# Design review: a minibinder for a cupin type-2 domain-containing protein from Spirochaetota

Target sequence: MDAKVLKKGEGKILIEGEEFTEIFWHSDKLIFSVSSLLPGQRAILDPGHPGSDEVCYVVQGTIVMHLPEKDQHFLVRAGDAVFIPPGQPHYAINVDDQKAVMTWALAPRLR

Starting binder sequence: MTLEELLERFKEKDKRYLEDIIEQYQMLLLMYKQNPDEEEYKKLLKEFVKNVKRNIDRFMERREEELEEFLEEKQ

Modelled complex:
Amino acid sequence: MDAKVLKKGEGKILIEGEEFTEIFWHSDKLIFSVSSLLPGQRAILDPGHPGSDEVCYVVQGTIVMHLPEKDQHFLVRAGDAVFIPPGQPHYAINVDDQKAVMTWALAPRLR
Amino acid sequence: MTLEELLERFKEKDKRYLEDIIEQYQMLLLMYKQNPDEEEYKKLLKEFVKNVKRNIDRFMERREEELEEFLEEKQ
């Protein structure tokens, strides 16, 4: 596969709950996407990805990342990242009064 | 903070909020133009509009709370 650029809007749009996501890459080795939550919006519970590592990096705004199985939550601000262990259910809530924008990297893709 | 300053903040927040919604519509339009699928697009647009409607209601409720807090603030 050659190097290429996908411009904003050239990816596949997915809406799950209130989370607005653009998927740029979806391969057996990597999923990379950018999602947003308007003020007060929340993602649905993601059941987790057994066998895969996942990282969320916040580009804009502030979210709370919930890991309900562990009874944990983390405030993640722009410039910060959070690691989601394999198989851990999780969801994000935008607690800010501005849009939250975050990137997601998941590797490897096993489903 | 003065009432004028509060109104300017409300104006700027509303402008940014509306611009964010418009951007999401533009992304949906770009997706449709590149790969038209009428049934997929209809489902996605219905969900998007429902989400935005609910979110606008919540956004305005928070605006009312912000105003009430300002008016109750003691000088």

All structures and effects on binding described here are computed, reflecting a model's assessment of the interface rather than any measurement.

## Leucine 44 to tryptophan and asparagine 55 to tyrosine

This variant is predicted to diminish binding sharply. In the binder's second helix, Trp44 rests on target Ile15 just as leucine does. Tyr55 lies against target Leu38 and Pro39, but lacks asparagine's hydrogen bond to the Pro39 backbone and its contact with target Gln41. The ring may be too bulky for this loop, though either replacement could be responsible.

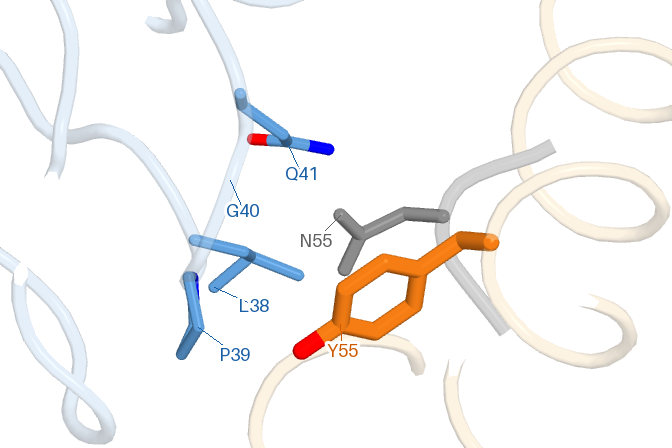
Asparagine 55 to tyrosine beside target Leu38, Pro39, Gly40 and Gln41, with the old side chain gray, the new one orange and target residues blue. Only one of the repeated predictions is pictured each time, with dashes for its possible hydrogen bonds; the text goes by what most predictions agree on, which may be fewer bonds.

## Isoleucine 56 to valine and arginine 58 to tyrosine

Predicted binding is essentially unchanged. Neither residue at binder position 56 engages the target consistently. Arg58 forms a salt bridge with target Glu18 and a hydrogen bond to the backbone of target Gly40; tyrosine gives these up and leans on target Pro39 and Gly40. The polar losses and the new packing may offset each other. The parent sequence stays.

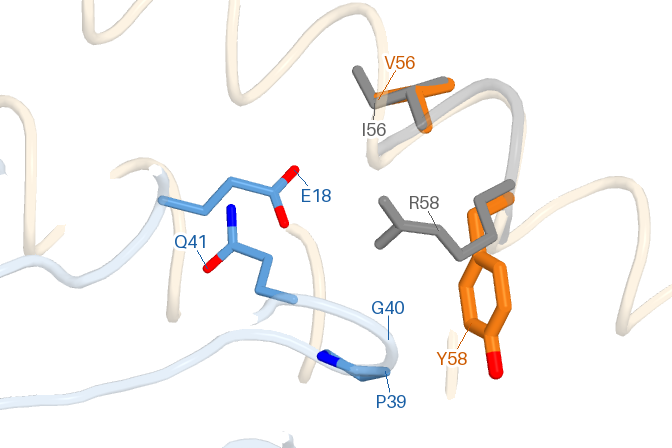
Arginine 58 to tyrosine and isoleucine 56 to valine, with target Glu18, Pro39, Gly40 and Gln41.

## Methionine 27 to phenylalanine and glutamine 34 to arginine

A weaker binder is expected from these replacements in the first helix. Phe27 keeps methionine's contacts with target Ile13 and Phe20 but trades target Glu22 for Gly9. Arg34 leaves target Glu10 and only grazes Gly9. Binder Glu23 also loses its salt bridge to target Lys99, suggesting that the disturbance spreads along the helix.

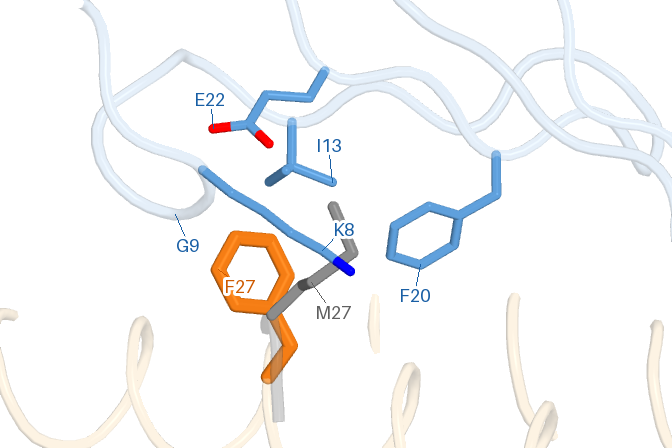
Methionine 27 to phenylalanine, with target Lys8, Gly9, Ile13, Phe20 and Glu22.

## Isoleucine 21 to leucine and asparagine 51 to methionine

The variant ranks far worse than the parent sequence. Binder position 21 loses only a marginal contact with target Leu38. Met51 still touches target Glu18, but its side chain cannot donate the hydrogen bond that asparagine makes to the backbone of target Gly17. That loss is a plausible cause, although it is not tested alone.

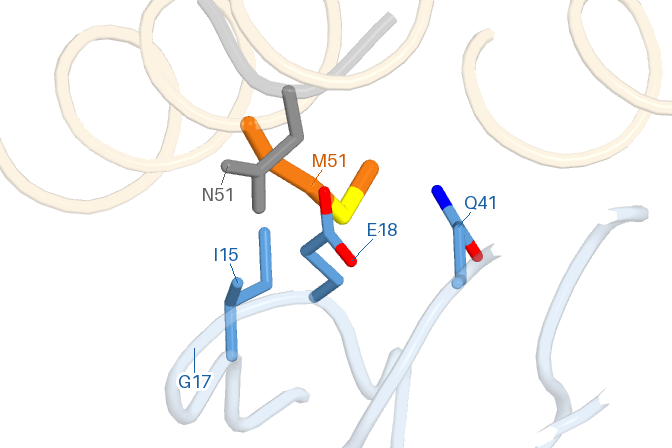
Asparagine 51 to methionine, with target Ile15, Gly17, Glu18 and Gln41.

## Tyrosine 17 to valine and glutamine 24 to tyrosine

Together these are predicted to diminish binding. Binder Tyr24 preserves glutamine's contact with target Phe20 and hydrogen bond to target Ser36, and also reaches target Leu38 and Lys99. The short Val17, however, no longer covers target Pro39. Either that uncovered proline or crowding at position 24 could outweigh the added contacts.

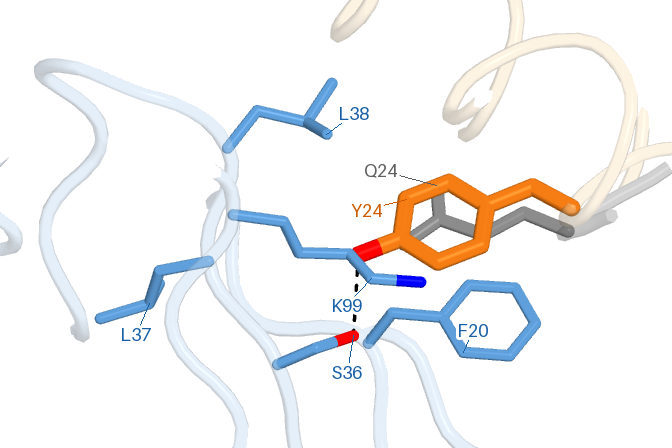
Glutamine 24 to tyrosine, with target Phe20, Ser36, Leu37, Leu38 and Lys99.

## Leucine 30 to proline and glutamine 34 to isoleucine

Here predicted binding is reduced. Binder Pro30 loses leucine's contact with target Gly9, and Ile34 merely brushes target Glu10 and Gly11, where glutamine sits against Glu10. Proline has no backbone amide hydrogen to support a helix, so it may also distort this end of the first one.

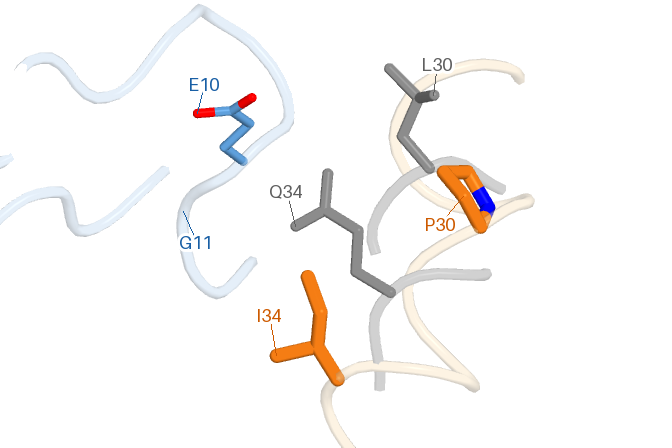
Glutamine 34 to isoleucine and leucine 30 to proline near target Glu10 and Gly11, with the old binder superimposed on the new pose.

## Aspartate 57 to lysine and arginine 58 to tyrosine

This pair is predicted to boost binding, and the variant becomes the parent sequence. Binder Tyr58 again exchanges arginine's polar interactions for packing against target Pro39 and Gly40. Position 57 makes no consistent target contact before or after. Since the same tyrosine brings no gain alongside Val56, the accompanying replacement seems to matter, perhaps through charge or helix stability; the contacts do not explain the difference.

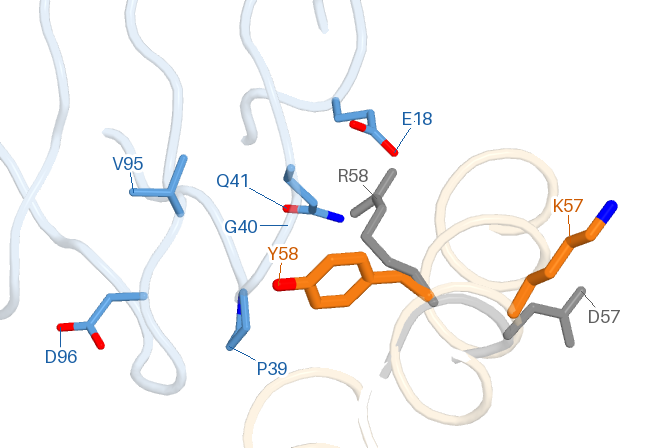
Arginine 58 to tyrosine and aspartate 57 to lysine, with target Glu18, Pro39, Gly40, Gln41, Val95 and Asp96.

## Glutamate 23 to valine and phenylalanine 48 to methionine

The result is expected to be a weaker binder. Valine cannot reproduce the salt bridges from binder Glu23 to target Lys8 and Lys99. Binder Met48 retains target Phe20 but loses target Ile15. Charge pairing and hydrophobic coverage decline together, so their shares of the effect cannot be separated.

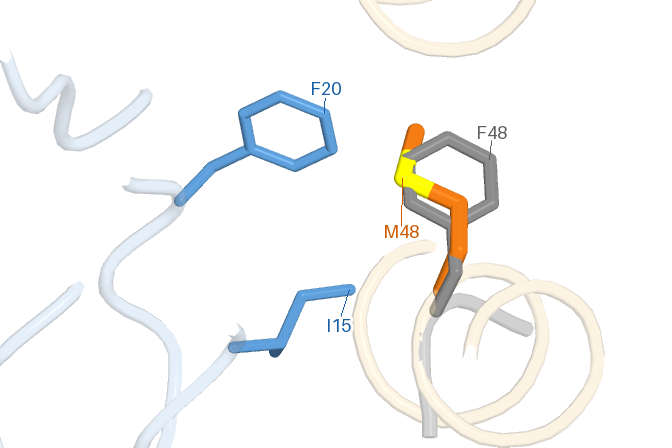
Phenylalanine 48 to methionine, with target Ile15 and Phe20.

## Methionine 31 to tyrosine and methionine 60 to asparagine

This variant ranks worse. Binder Tyr31 extends methionine's contact with target Ile13 to Ile15, while position 60 stays off the interface. Elsewhere, binder Leu28 loses target Ile13, and binder Gln24 switches its hydrogen bond from target Ser36 to Gln41. The larger ring may be shifting the first helix off its seat.

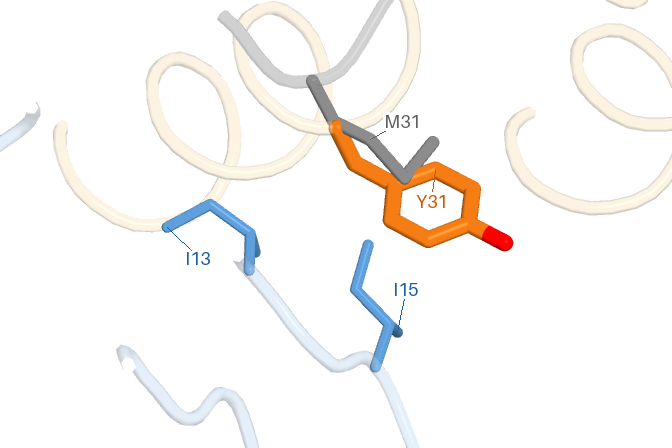
Methionine 31 to tyrosine near target Ile13 and Ile15, with the old binder overlaid on the new pose.

## Arginine 54 to asparagine

The replacement leaves predicted binding about where it is, and is not carried forward. Binder Arg54 lies against target Glu18 and forms a salt bridge with it, whereas the shorter, neutral asparagine hardly reaches it. This charge pair appears dispensable here, as salt bridges exposed to water often are.

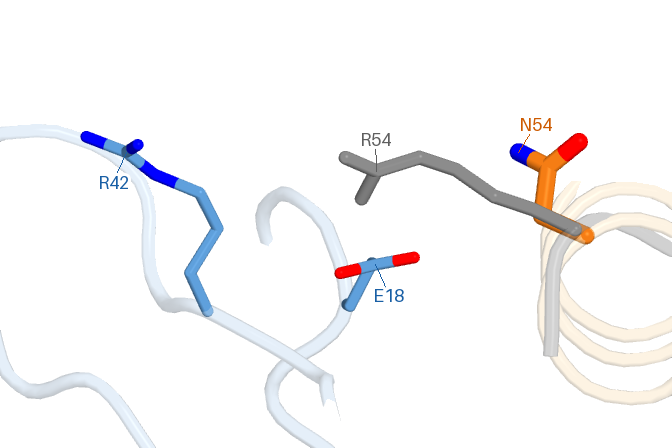
Arginine 54 to asparagine, with target Glu18 and Arg42.

## Tyrosine 58 to serine

Predicted binding is reduced. Serine is too short to keep the binder's contacts with target Pro39 and Gly40, and a new hydrogen bond from binder Arg16 to the backbone of target Asp97 does not compensate. As a lone replacement, this is good evidence that the ring contributes, probably by covering the flat proline-glycine surface.

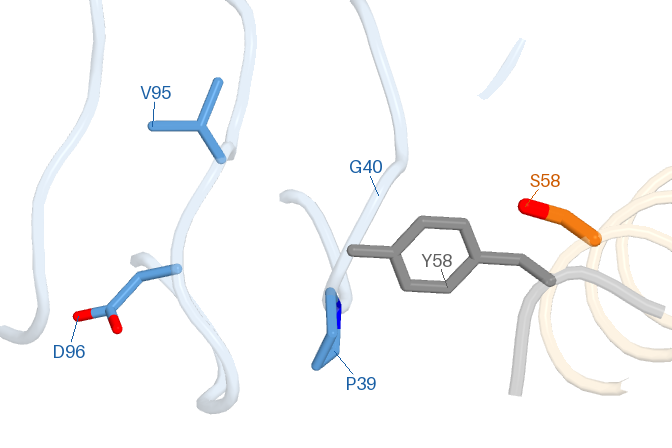
Tyrosine 58 to serine, with target Pro39, Gly40, Val95 and Asp96.

## Leucine 30 to lysine

There is no appreciable change in predicted binding, and the parent sequence keeps leucine. Binder Lys30 maintains the contact with target Gly9 and adds a hydrogen bond to the backbone of target Lys8. The position evidently accepts a charge, perhaps because lysine's hydrocarbon stem can stand in for leucine.

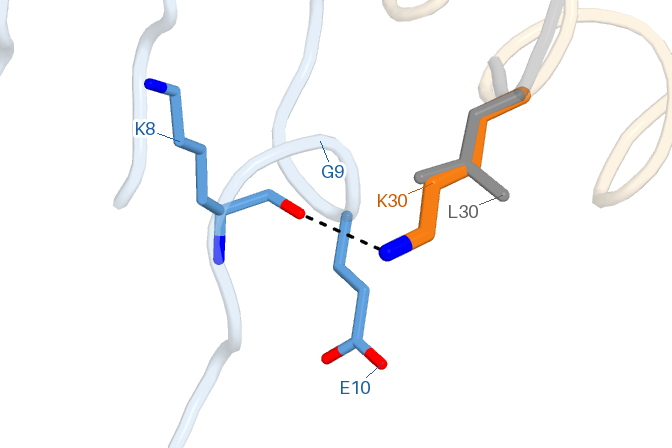
Leucine 30 to lysine, with target Lys8, Gly9 and Glu10.

## Methionine 31 to glutamine and tyrosine 58 to isoleucine

These replacements are predicted to diminish binding. Binder Gln31 stays against target Ile13 and adds a hydrogen bond to its backbone. Ile58 touches target Gly40 but not Pro39, and binder Asn55 loses its hydrogen bond to that proline's backbone. A looser hold on this loop would agree with the Ser58 result, though Gln31 may contribute.

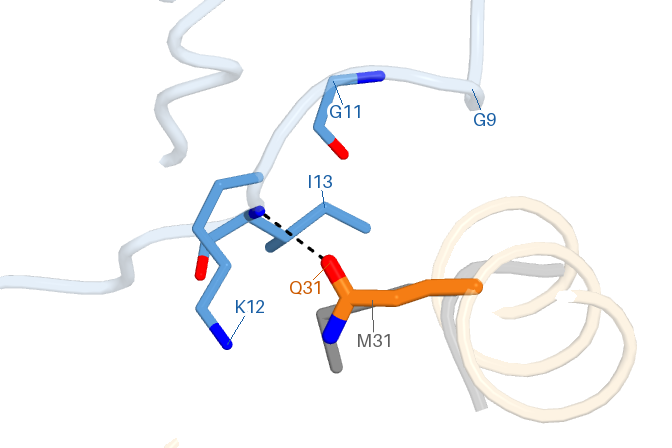
Methionine 31 to glutamine, with target Gly9, Gly11, Lys12 and Ile13.

## Methionine 31 to isoleucine and asparagine 55 to histidine

The variant is expected to bind more weakly. Binder Ile31 reaches target Ile15 as well as Ile13, while binder Phe48 loses Ile15. His55 preserves the hydrogen bond to the target Pro39 backbone but trades target Gln41 for Leu38 and Pro39. As with Tyr55, a ring may fit poorly here, though the contacts do not single out a cause.

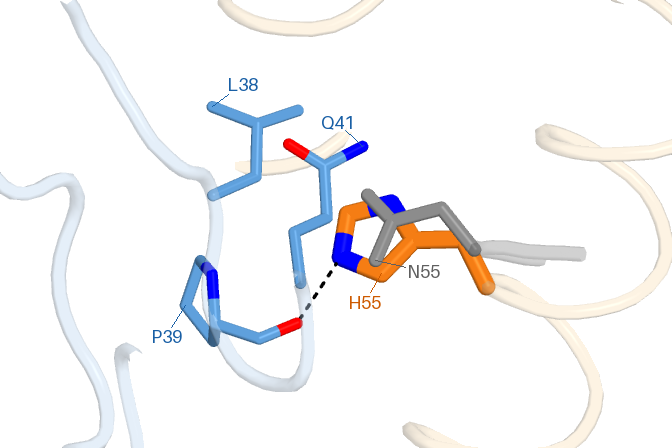
Asparagine 55 to histidine, with target Leu38, Pro39 and Gln41.

## Asparagine 55 to serine

Predicted binding is improved, and Ser55 joins the parent sequence. Serine keeps the hydrogen bond to the target Pro39 backbone and the Gln41 contact, and adds target Leu38. New hydrogen bonds link the binder's Asn51 backbone to target Gln41, and binder Tyr58 to the backbone of target Val95. A smaller donor probably lets the second helix settle closer to the loop.

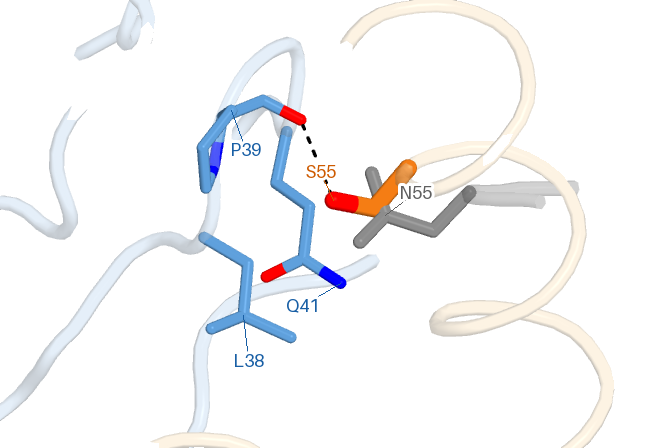
Asparagine 55 to serine, with target Leu38, Pro39 and Gln41.

## Glutamine 24 to glutamate and asparagine 51 to histidine

This combination ranks far worse. Binder Glu24 keeps glutamine's interactions with target Phe20 and Ser36, but puts a charge beside a hydrophobic ring. His51 gives up the hydrogen bond to the target Gly17 backbone for bonds to the Glu18 backbone and Gln41. Binder Asp20 also loses its salt bridge to target Lys99. The Gly17 bond is missing with Met51 too, which hints at its importance without isolating it.

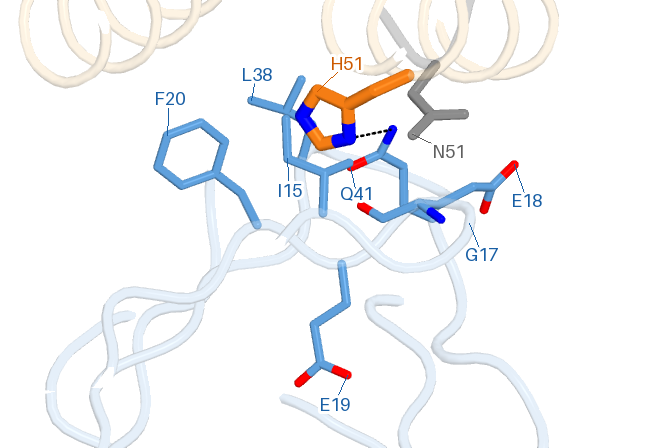
Asparagine 51 to histidine, with target Ile15, Gly17, Glu18, Glu19, Phe20, Leu38 and Gln41.

## Leucine 29 to aspartate

Predicted binding is effectively the same, so the parent sequence stands. Neither side chain at this first-helix position makes a lasting target contact, which probably explains why so large a chemical change is tolerated. Binder Arg62 loses its contact with target Asp97 at no apparent cost.

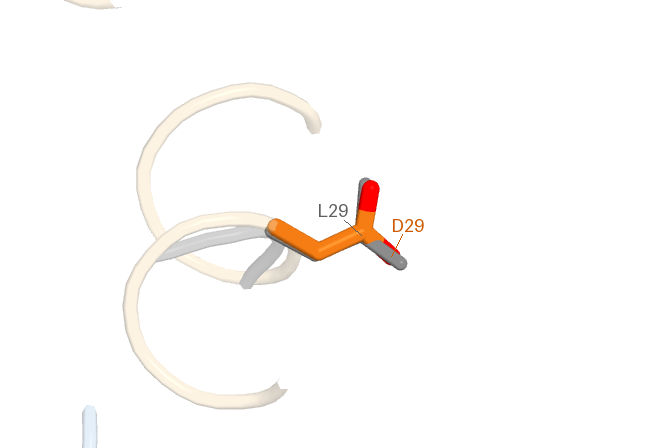
Leucine 29 to aspartate, with no target residue near enough to be drawn.

## Tyrosine 17 to lysine and glutamate 66 to tyrosine

The pair is predicted to diminish binding. Binder Lys17 still touches target Pro39 and adds a hydrogen bond to the backbone of target Asp97, while Tyr66 removes a negative charge near that aspartate. Both look helpful, yet binder Ser55 loses target Leu38 and binder Phe59 loses target Asp97. The ring at position 17 may support this region better than a flexible chain.

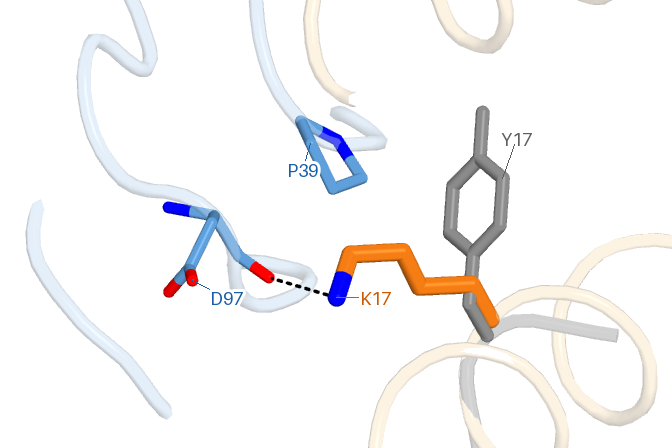
Tyrosine 17 to lysine, with target Pro39 and Asp97.

## Methionine 27 to phenylalanine and arginine 54 to lysine

A weaker binder is expected. Binder Phe27 keeps target Lys8 and Phe20 but again loses Glu22. Lys54 retains the salt bridge to target Glu18, without arginine's hydrogen bond to the target Gly40 backbone. The earlier tolerance of Asn54 points toward the rigid Phe27, though that comparison comes from a different parent sequence.

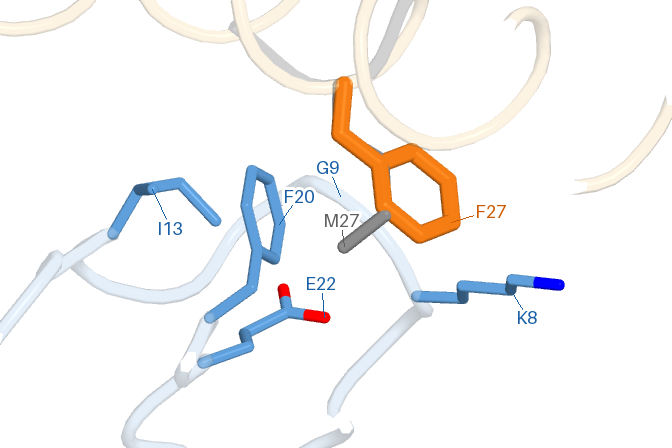
Methionine 27 to phenylalanine, with target Lys8, Gly9, Ile13, Phe20 and Glu22.

## The best design

The best design combines asparagine 55 to serine, aspartate 57 to lysine and arginine 58 to tyrosine. It ranks far better than the starting binder, and its interface is predicted with confidence.

Final binder sequence: MTLEELLERFKEKDKRYLEDIIEQYQMLLLMYKQNPDEEEYKKLLKEFVKNVKRSIKYFMERREEELEEFLEEKQ

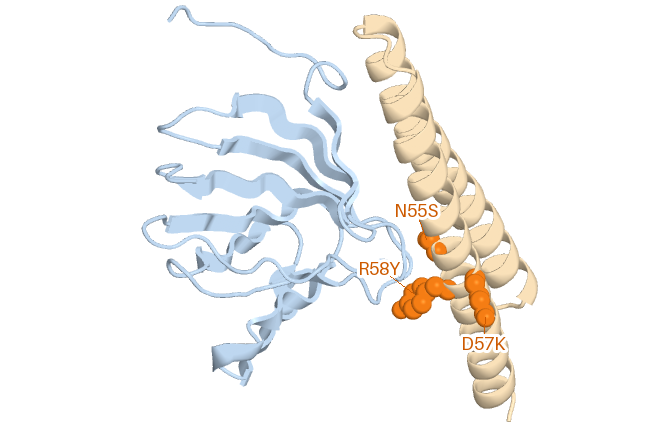
The final complex, with the target pale blue, the binder pale orange and side chains that differ from the start as orange spheres.

## What this target wants from a binder

Against the target loop from Leu38 to Gln41, the predictions favor a small hydrogen-bond donor at binder position 55 and an aromatic ring at 58. Ser55 and Tyr58 are each supported by a single-replacement comparison. Tyr17 and Phe59 also cover target Pro39, and Asn51 holds the backbone of target Gly17.

On the target's strands, Ile13, Ile15 and Phe20 form a hydrophobic patch met by binder Met27, Leu28, Met31, Leu44 and Phe48, with neutral Gln24 bonding to target Ser36. The predictions favor keeping these side chains, since reaching more target residues does not by itself improve a variant. Around them, binder Asp20 and Glu23 complement target Lys99 and Lys8, Lys13 pairs with target Asp97, and Glu40 with target Lys12, although none of these pairings is tested alone.

Binder positions 29, 30 and 54 each tolerate a substantial change. The predictions disfavor shrinking Tyr58 to serine and, on evidence from paired replacements, rings at 27 or 55, proline at 30, loss of the charge at 23, and replacement of Tyr17, Met31 or especially Asn51.